A nanobody against a DUF4911 protein from Carboxydocella

The surface we are looking at runs along one side of a helix and onto the extended stretch that ends the target's chain. It is largely hydrophobic, with a glutamate projecting from the helix. The target is a DUF4911 domain-containing protein from Carboxydocella, possibly just one domain of it, and the binder is a nanobody.

Target sequence: MAKRYRGQGGVSTVRPGGHPEEVFLKIKIAPGCIRYLKNILEGYEHLAFMVPLNGREGIVALHTTSSLKNNLIAVLENLPFPVVFLYD

Starting nanobody: QVQLVESGGGLVRPGGSLRLSCAASGSSFYPALMGWYRQAPGKQRELVARITYSGSTDYADSVKGRFTISRDNAKNAVYLQMNSLKPEDTAVYYCNARKSVRSSTDYWGQGTQVTVSS

Modelled complex:
């Protein structure tokens, strides 16, 4: 759900420089870990949104922002199961 | 298949510097860990330095303050800047890559000789 910033005088304005670039990570995990990872990511409100690319192979895209990408990678590096970072 | 290619080894006098480079080729992934190990004659291979995909580093106590590991994720390359070299740093240096932090799948280079001698 998109949020709107309201400026003074009743005219909606978008704050300058407030548009972080949307980026994604492509990863491979065991297919049985997909739901588990989804649940973990939901606990980190706004960190990433998961889109399955090939569920049988465990390949998913994690959509995030450029400002949060390193935080997302650090979370993935500390998970209790293997995560492979794939080329786009 | 993934191949690790090292370069930058050689002979240097005590107090000198060398920079090791290692690039991964044939890979469809960014290794979660990249690093350097070394093995001197008659000794076991030991960790020198390693770096995660996010940039976190770990160094052997014997090299802290003298060696710096860095990584270029776009090139799938890892570098070891070795300053203030000592004769005890003499060893074959091996590049290592690990597919994921929680995996046992490792890739090794063939090694590059570093010799520190007056």
């Amino acid at each position: 759900m998109a949020k709107r910033y309201r400026g003074q005088g009743g005219v909606s304005t978008v704050r300058p420089g407030g548009h972080p670039e949307e980026v994604f990570l492509k990863i491979k995990i065991a297919p049985g870990c997909i739901r588990y990872l989804k649940n973990i990511l939901e606990g980190y409100e706004h960190l990433a949104f998961m889109v399955p690319l090939n569920g049988r192979e465990g390949i998913v895209a994690l959509h995030t922002t450029s400002s949060l990408k390193n935080n997302l990678i650090a979370v993935l590096e500390n998970l209790p199961f293997p995560v492979v970072f794939l080329y786009d | 298949q993934v191949q690790l290619v090292e370069s930058g080894g050689g002979l240097v006098r005590p107090g000198g510097s060398l920079r090791l480079s290692c690039a991964a080729s044939g890979s469809s992934f960014y290794p979660a860990l990249m690093g350097w190990y070394r093995q001197a004659p008659g000794k076991q291979r030991e960790l020198v330095a390693r770096i995660t995909y996010s940039g976190s580093t770990d160094y052997a106590d014997s090299v802290k303050g003298r060696f710096t590991i860095s990584r270029d994720n776009a090139k799938n390359a890892v570098y070891l800047q070795m300053n203030s070299l000592k004769p005890e740093d003499t060893a074959v240096y091996y590049c290592n890559a690990r597919k994921s932090v929680r995996s046992s799948t490792d890739y090794w280079g063939q090694g590059t000789q570093v010799t520190v001698s007056s």

Every structure here is computed, and every verdict on binding is inferred from those models rather than measured. Residues are numbered sequentially along each chain, without an antibody numbering scheme.

At the outset, the nanobody's CDR1 loop lies along target residues Val84 to Tyr87, CDR2 meets the helix at Ile73 and Glu77, and CDR3 covers Pro80 to Val84. All substitutions are in the nanobody, and each round is compared with the parent, meaning the best design so far.

1. We begin with Ser54Asn in CDR2. The serine rests on target Ile73 and hydrogen bonds to Glu77 through both backbone and side chain. All told, the variant is predicted to bind much more weakly. No convincing complex emerges. Asparagine can also donate hydrogen bonds, but it may be too bulky this close to the helix.

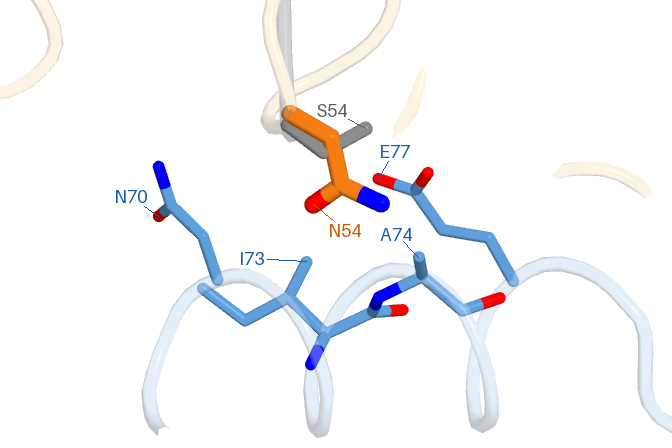
Ser54Asn laid onto the parent's pose near target Ile73 and Glu77, with the old side chain gray, the new one orange and target residues blue. These views use one predicted model apiece and draw its polar contacts as dashes; only those that persist from model to model count as bonds in the text.

2. Consider Pro31Phe and Ala32Ser in CDR1, with Tyr53Phe in CDR2. Pro31 has no steady contact, Ala32 grazes target Phe85, and Tyr53 lies against Ile73 and Phe85 while its backbone bonds to Glu77. Predicted affinity is neither appreciably raised nor lowered, so the parent stays. Phe53 keeps the tyrosine's contacts, suggesting that the hydroxyl is dispensable. Ser32 now leans on Phe85 and Ser54 on target Ala74, while Phe31 finds no partner.

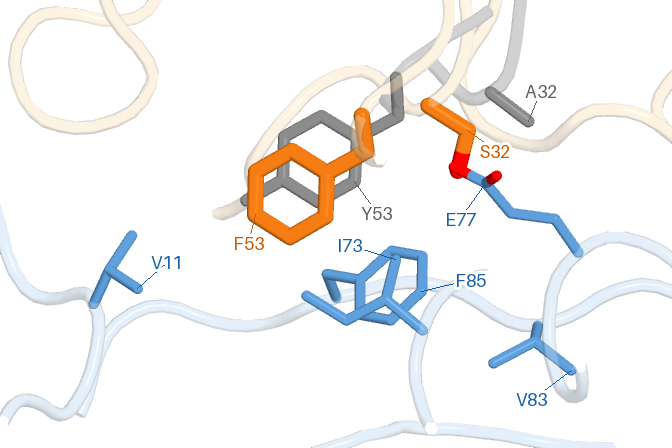
Tyr53Phe and Ala32Ser, with target Ile73, Glu77 and Phe85.

3. Next come Tyr30Arg, Tyr53Leu and Ser104Asp. Tyr30, in CDR1, pairs backbones with target Phe85 and lies across Phe85, Leu86 and Tyr87. Tyr53 covers Ile73 and Phe85, and Ser104 in CDR3 has no lasting contact. This variant is likely to bind far less avidly than the parent. It cannot be placed reliably, perhaps because two rings leave the hydrophobic surface at once, though we cannot apportion the blame.

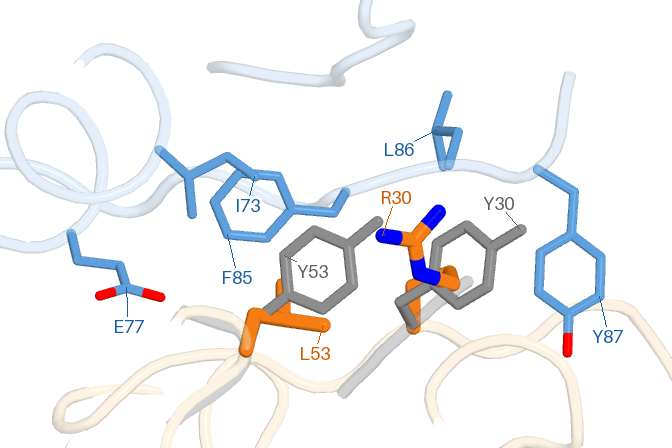
Tyr30Arg and Tyr53Leu laid onto the parent's pose, near target Ile73, Phe85 and Tyr87.

4. Now we take Ala32Tyr, Ser54Leu and Ser100Gly. Ala32 brushes target Phe85, Ser54 bonds to Glu77, and Ser100 in CDR3 sits on Pro82 and Val83. Predicted binding after these substitutions is sharply reduced. The models offer no dependable pose. Leucine cannot replace the serine's side-chain hydrogen bond, but crowding by Tyr32 or a looser CDR3 could also contribute.

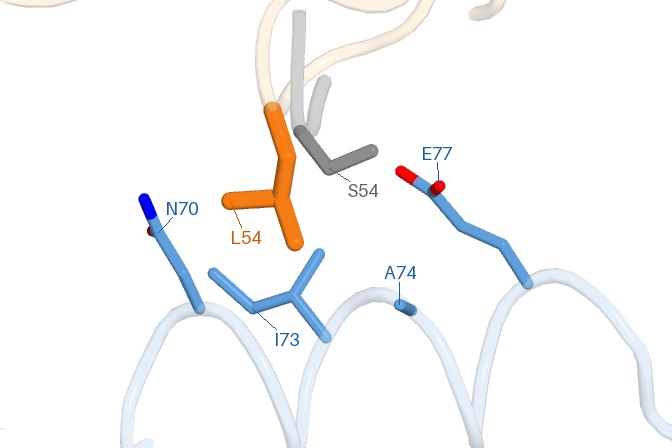
Ser54Leu laid onto the parent's pose, beside target Ile73, Ala74 and Glu77.

5. Here is Tyr53Ile alone, replacing the ring that rests on target Ile73 and Phe85. In the models it seems to enhance affinity, and it becomes the parent. Isoleucine keeps those contacts and the backbone bond to Glu77, but the nanobody shifts. Its Thr52 now presses on Glu77, and Ser54 reaches Ala74 and makes a backbone hydrogen bond to Asn70, while Ser28 loses its backbone bond to target Tyr87. The compact, branched side chain probably lets CDR2 settle closer to the helix.

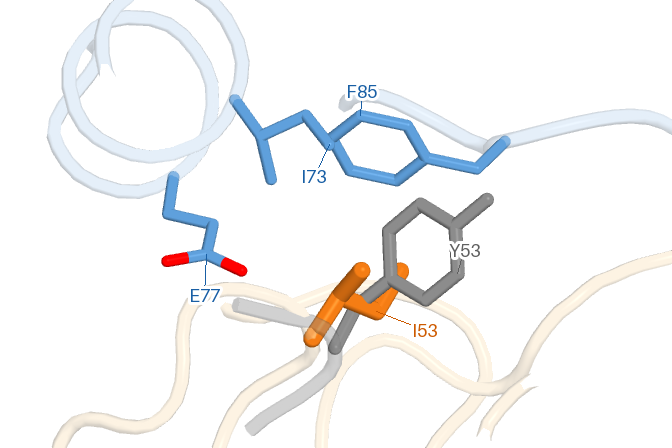
Tyr53Ile, with target Ile73, Glu77 and Phe85.

6. We turn to Thr52Arg in CDR2, where threonine both touches and hydrogen bonds to target Glu77. All told, the variant is predicted to bind more weakly. Arginine looks a natural partner for glutamate, yet it only lies against it, without the hydrogen bond. The pose moves and Ser54 loses Asn70, Ile73 and Ala74, so in this parent the long side chain may lever CDR2 off the helix.

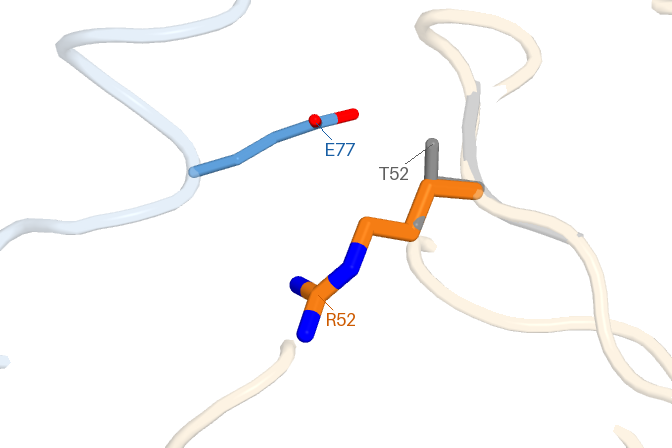
Thr52Arg near target Glu77, with the parent laid onto the new pose.

7. Consider Phe29Val, Thr52Arg and Ser104Glu. Phe29 in CDR1 rests on target Val84, Thr52 bonds to Glu77, and Ser104 has no steady partner. Relative to the parent, computed affinity is greatly lowered. Val29 still meets Val84, Glu104 engages nothing, and the shifted pose restores Ser28's backbone bond to Tyr87. Ser54 suffers the same losses as with Arg52 alone, and the contacts do not explain the steeper fall.

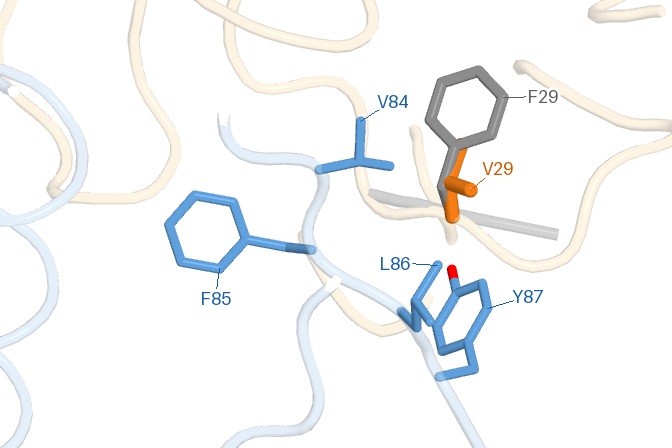
Phe29Val, with target Val84 through Tyr87.

8. The substitution here is Lys99Asp, at a CDR3 lysine lying against target Val84. The variant is likely to bind far less avidly than the parent. No trustworthy arrangement is found. Lysine's long hydrocarbon stem can cover a valine, whereas aspartate would bring a charge close to it, and reversing the charge might also disturb the loop.

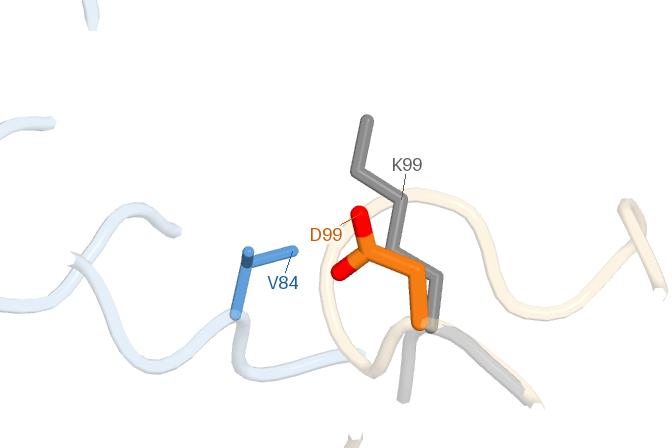
Lys99Asp laid onto the parent's pose, next to target Val84.

9. Now come Ser28Thr, Phe29Val and Thr52Arg. Ser28 in CDR1 skims target Leu86 and Tyr87, Phe29 touches Val84, and Thr52 bonds to Glu77. Predicted binding after this combination is heavily reduced. Thr28 only grazes Tyr87, and Val29 stays on Val84. The pose shifts and Ser54 again lets go of Asn70, Ile73 and Ala74, apparently with nothing gained in CDR1 to compensate.

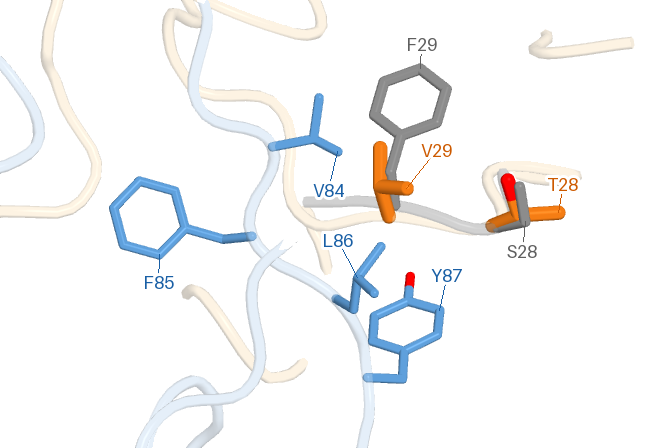
Phe29Val and Ser28Thr near target Val84 through Tyr87, with the parent laid onto the new pose.

10. We pair Phe29Val and Thr52Arg with Thr105Glu. Phe29 and Thr52 meet target Val84 and Glu77 respectively, while Thr105 in CDR3 makes no regular contact. The set seems to diminish modelled affinity severely. Val29 keeps Val84, Glu105 finds no partner, and Ser28 regains its backbone bond to Tyr87. That bond apparently cannot offset the missing hydrogen bond at position 52 and the same three-residue retreat of Ser54 from the helix.

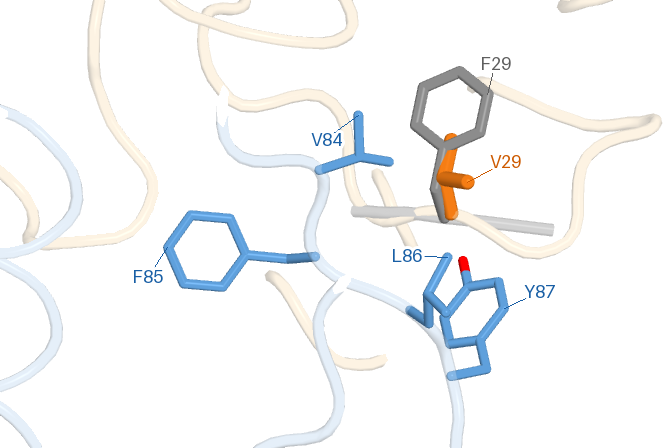
Phe29Val, alongside target Val84, Leu86 and Tyr87.

11. Take Ser28Thr, Phe29Val and Ala32Gly, all in CDR1. Ser28 skims target Leu86 and Tyr87, Phe29 rests on Val84, and Ala32 has no steady contact in this parent. All told, the variant is predicted to bind more strongly, and we carry all three forward. In a shifted pose, Val29 touches both Val84 and Leu86 and makes a backbone hydrogen bond to Tyr87. Thr28 grazes Tyr87, and Gly32 grazes Glu77. Round 9 had the same Thr28 and Val29 without this fit, so it probably depends on gaining Gly32, keeping Thr52, or both.

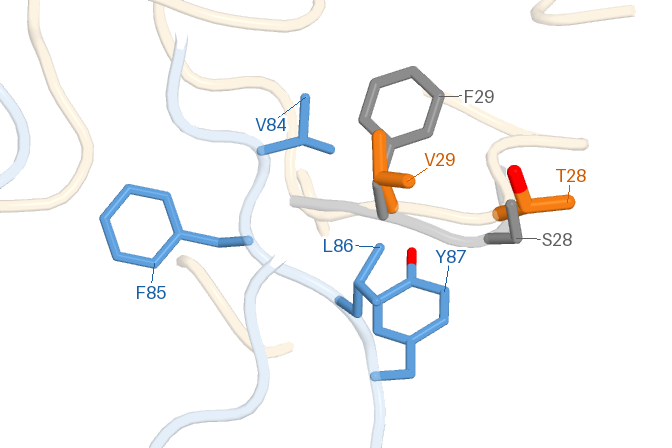
Phe29Val and Ser28Thr, with target Val84 through Tyr87.

12. Consider Pro31Leu, Thr52Arg and Arg98Lys. Neither Pro31 nor Arg98, in CDR3, touches the target steadily, and Thr52 bonds to Glu77. Relative to the parent, predicted affinity is raised, making this our new parent. Leu31 and Lys98 remain without steady partners, Arg52 lies against Glu77, and Ser54 loses Asn70 and Ala74. These contacts do not account for the gain. Altered loop shapes may accommodate arginine better, but we cannot credit any one substitution.

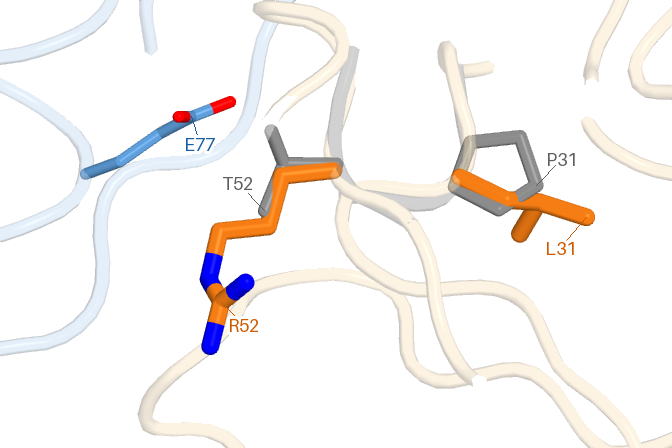
Thr52Arg and Pro31Leu, with target Glu77 and the earlier parent laid onto the new pose.

13. Next is Ser54Tyr, at the serine whose backbone and side chain still bond to target Glu77. The variant is likely to bind much less avidly than the parent. The models settle on no credible complex. Tyrosine keeps a hydroxyl but carries it far from the backbone, and, as with asparagine, size is the probable obstacle.

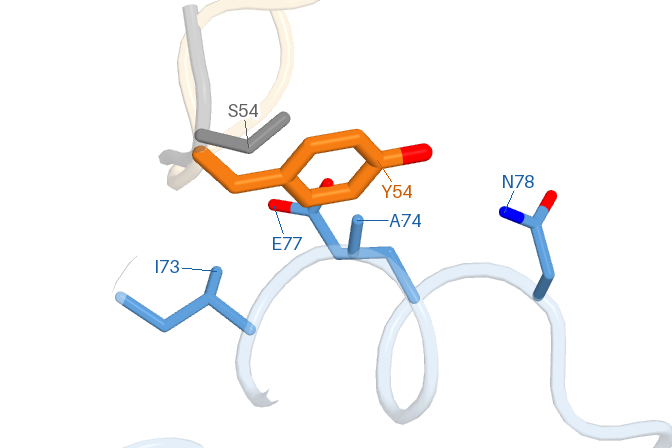
Ser54Tyr laid onto the parent's pose, beside target Ile73, Glu77 and Asn78.

14. We combine Tyr30Gly, Ser54Val and Ser100Glu. By now Tyr30 also touches target Val11 and hydrogen bonds to the backbone of Gly10, besides holding Phe85 through Tyr87. Ser54 bonds to Glu77, and Ser100 sits on Pro82. Predicted binding after these changes is drastically reduced. The nanobody's position becomes uncertain. Losing the ring, losing the serine hydroxyl and putting a charge beside a proline are all plausible causes.

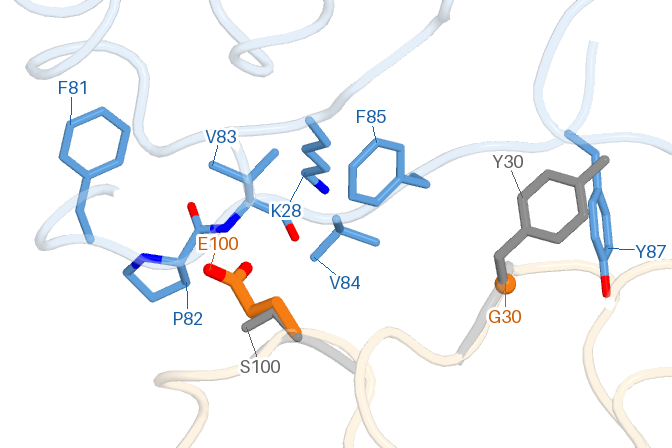
Tyr30Gly and Ser100Glu laid onto the parent's pose, near target Pro82, Phe85 and Tyr87.

15. Now we try Ile53Glu, where isoleucine nestles against target Ile73 and Phe85. It seems to diminish computed affinity greatly. No reliable binding mode appears. A carboxylate would be poorly solvated against these hydrophobic residues, and nearby Glu77 would probably repel it.

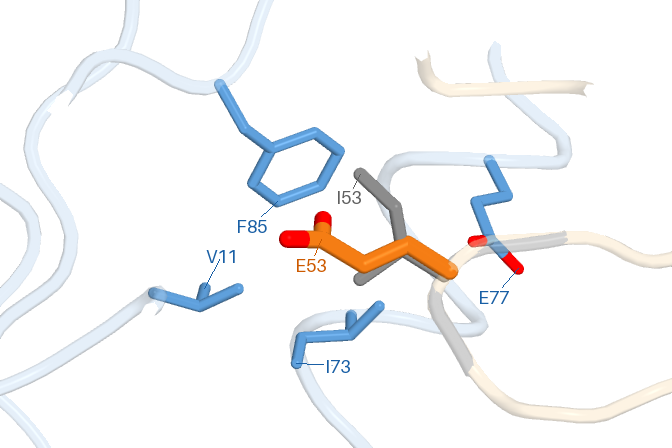
Ile53Glu laid onto the parent's pose, among target Ile73, Glu77 and Phe85.

16. Here we have Tyr30Thr, Arg52Leu and Ser100Leu. Tyr30 spans target Gly10, Val11 and Phe85 through Tyr87, Arg52 lies on Glu77, and Ser100 touches Pro82. All told, this variant is predicted to bind far more weakly. It yields no pose we can trust. Threonine is presumably too short to cover what tyrosine does, though either leucine could share responsibility.

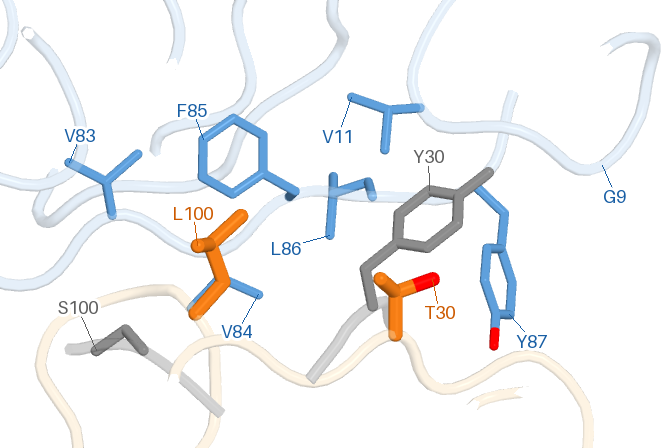
Tyr30Thr and Ser100Leu laid onto the parent's pose, near target Val11, Val83, Phe85 and Tyr87.

17. Consider Tyr30Arg, Ser104Asp and Thr105Glu. Tyr30 bridges target Gly10 and Val11 to Phe85 through Tyr87, while the other two have no steady contacts. Relative to the parent, expected affinity is lowered. Arg30 preserves the backbone pairing and still touches Phe85 and Tyr87, but gives up Gly10, Val11 and Leu86, and Val29 loses its bond to Tyr87. The acidic residues engage nothing. Arginine may be a partial stand-in for the ring here, although round 3 shows that it does not always sustain a pose.

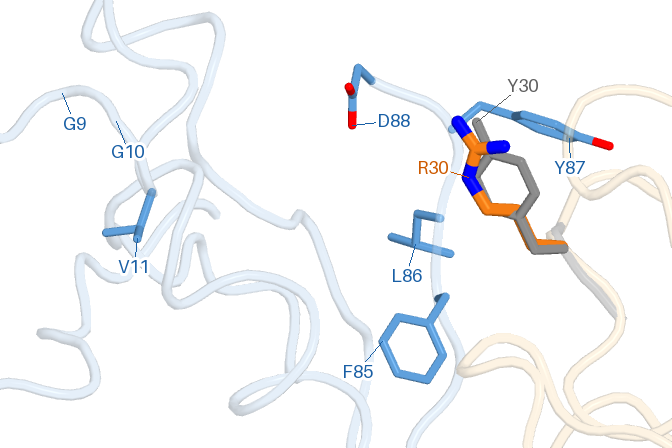
Tyr30Arg, with target Gly10, Val11 and Phe85 through Tyr87.

The best design overall is the one from round 12, carrying Ser28Thr, Phe29Val, Pro31Leu, Ala32Gly, Thr52Arg, Tyr53Ile and Arg98Lys. It is predicted to bind far better than the starting nanobody, with a confidently modelled interface.

Final nanobody: QVQLVESGGGLVRPGGSLRLSCAASGSTVYLGLMGWYRQAPGKQRELVARIRISGSTDYADSVKGRFTISRDNAKNAVYLQMNSLKPEDTAVYYCNAKKSVRSSTDYWGQGTQVTVSS

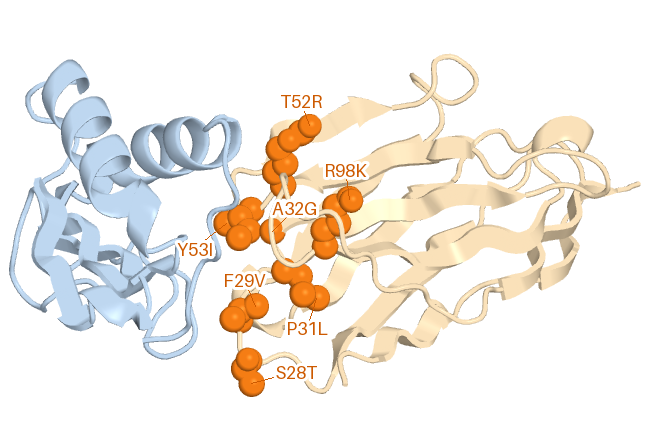
The whole final complex, with the target pale blue, the nanobody pale orange and side chains that differ from the start as orange spheres.

So what does this target want? Along its extended stretch, the predictions favor backbone hydrogen bonds backed by hydrophobic cover. Nanobody Tyr30 pairs with target Phe85 and reaches across to Gly10 and Val11, and every variant replacing it fares worse, though always with other changes. Val29 fits against Val84 and Leu86 in the design that also has Thr28 and Gly32, and framework Asn76 bonds to target Tyr87.

At the helix, the predictions favor a compact hydrophobe at nanobody position 53, with isoleucine the best tried against Ile73 and Phe85, and a small serine at 54 to bond with Glu77. Arg52 belongs only with the later surroundings, since it is a setback on its own in an earlier parent. In CDR3, Ser100 rests on target Pro82, Val101 on Glu77, and Arg102 on Pro80 through Pro82 with a hydrogen bond to the backbone of Leu79, though the last two positions are never varied.

The models argue against enlarging Ser54, stripping the ring from position 30, or placing an acid at 53 or 99. They also favor judging substitutions in context, because the same residue can appear in both a loss and a gain.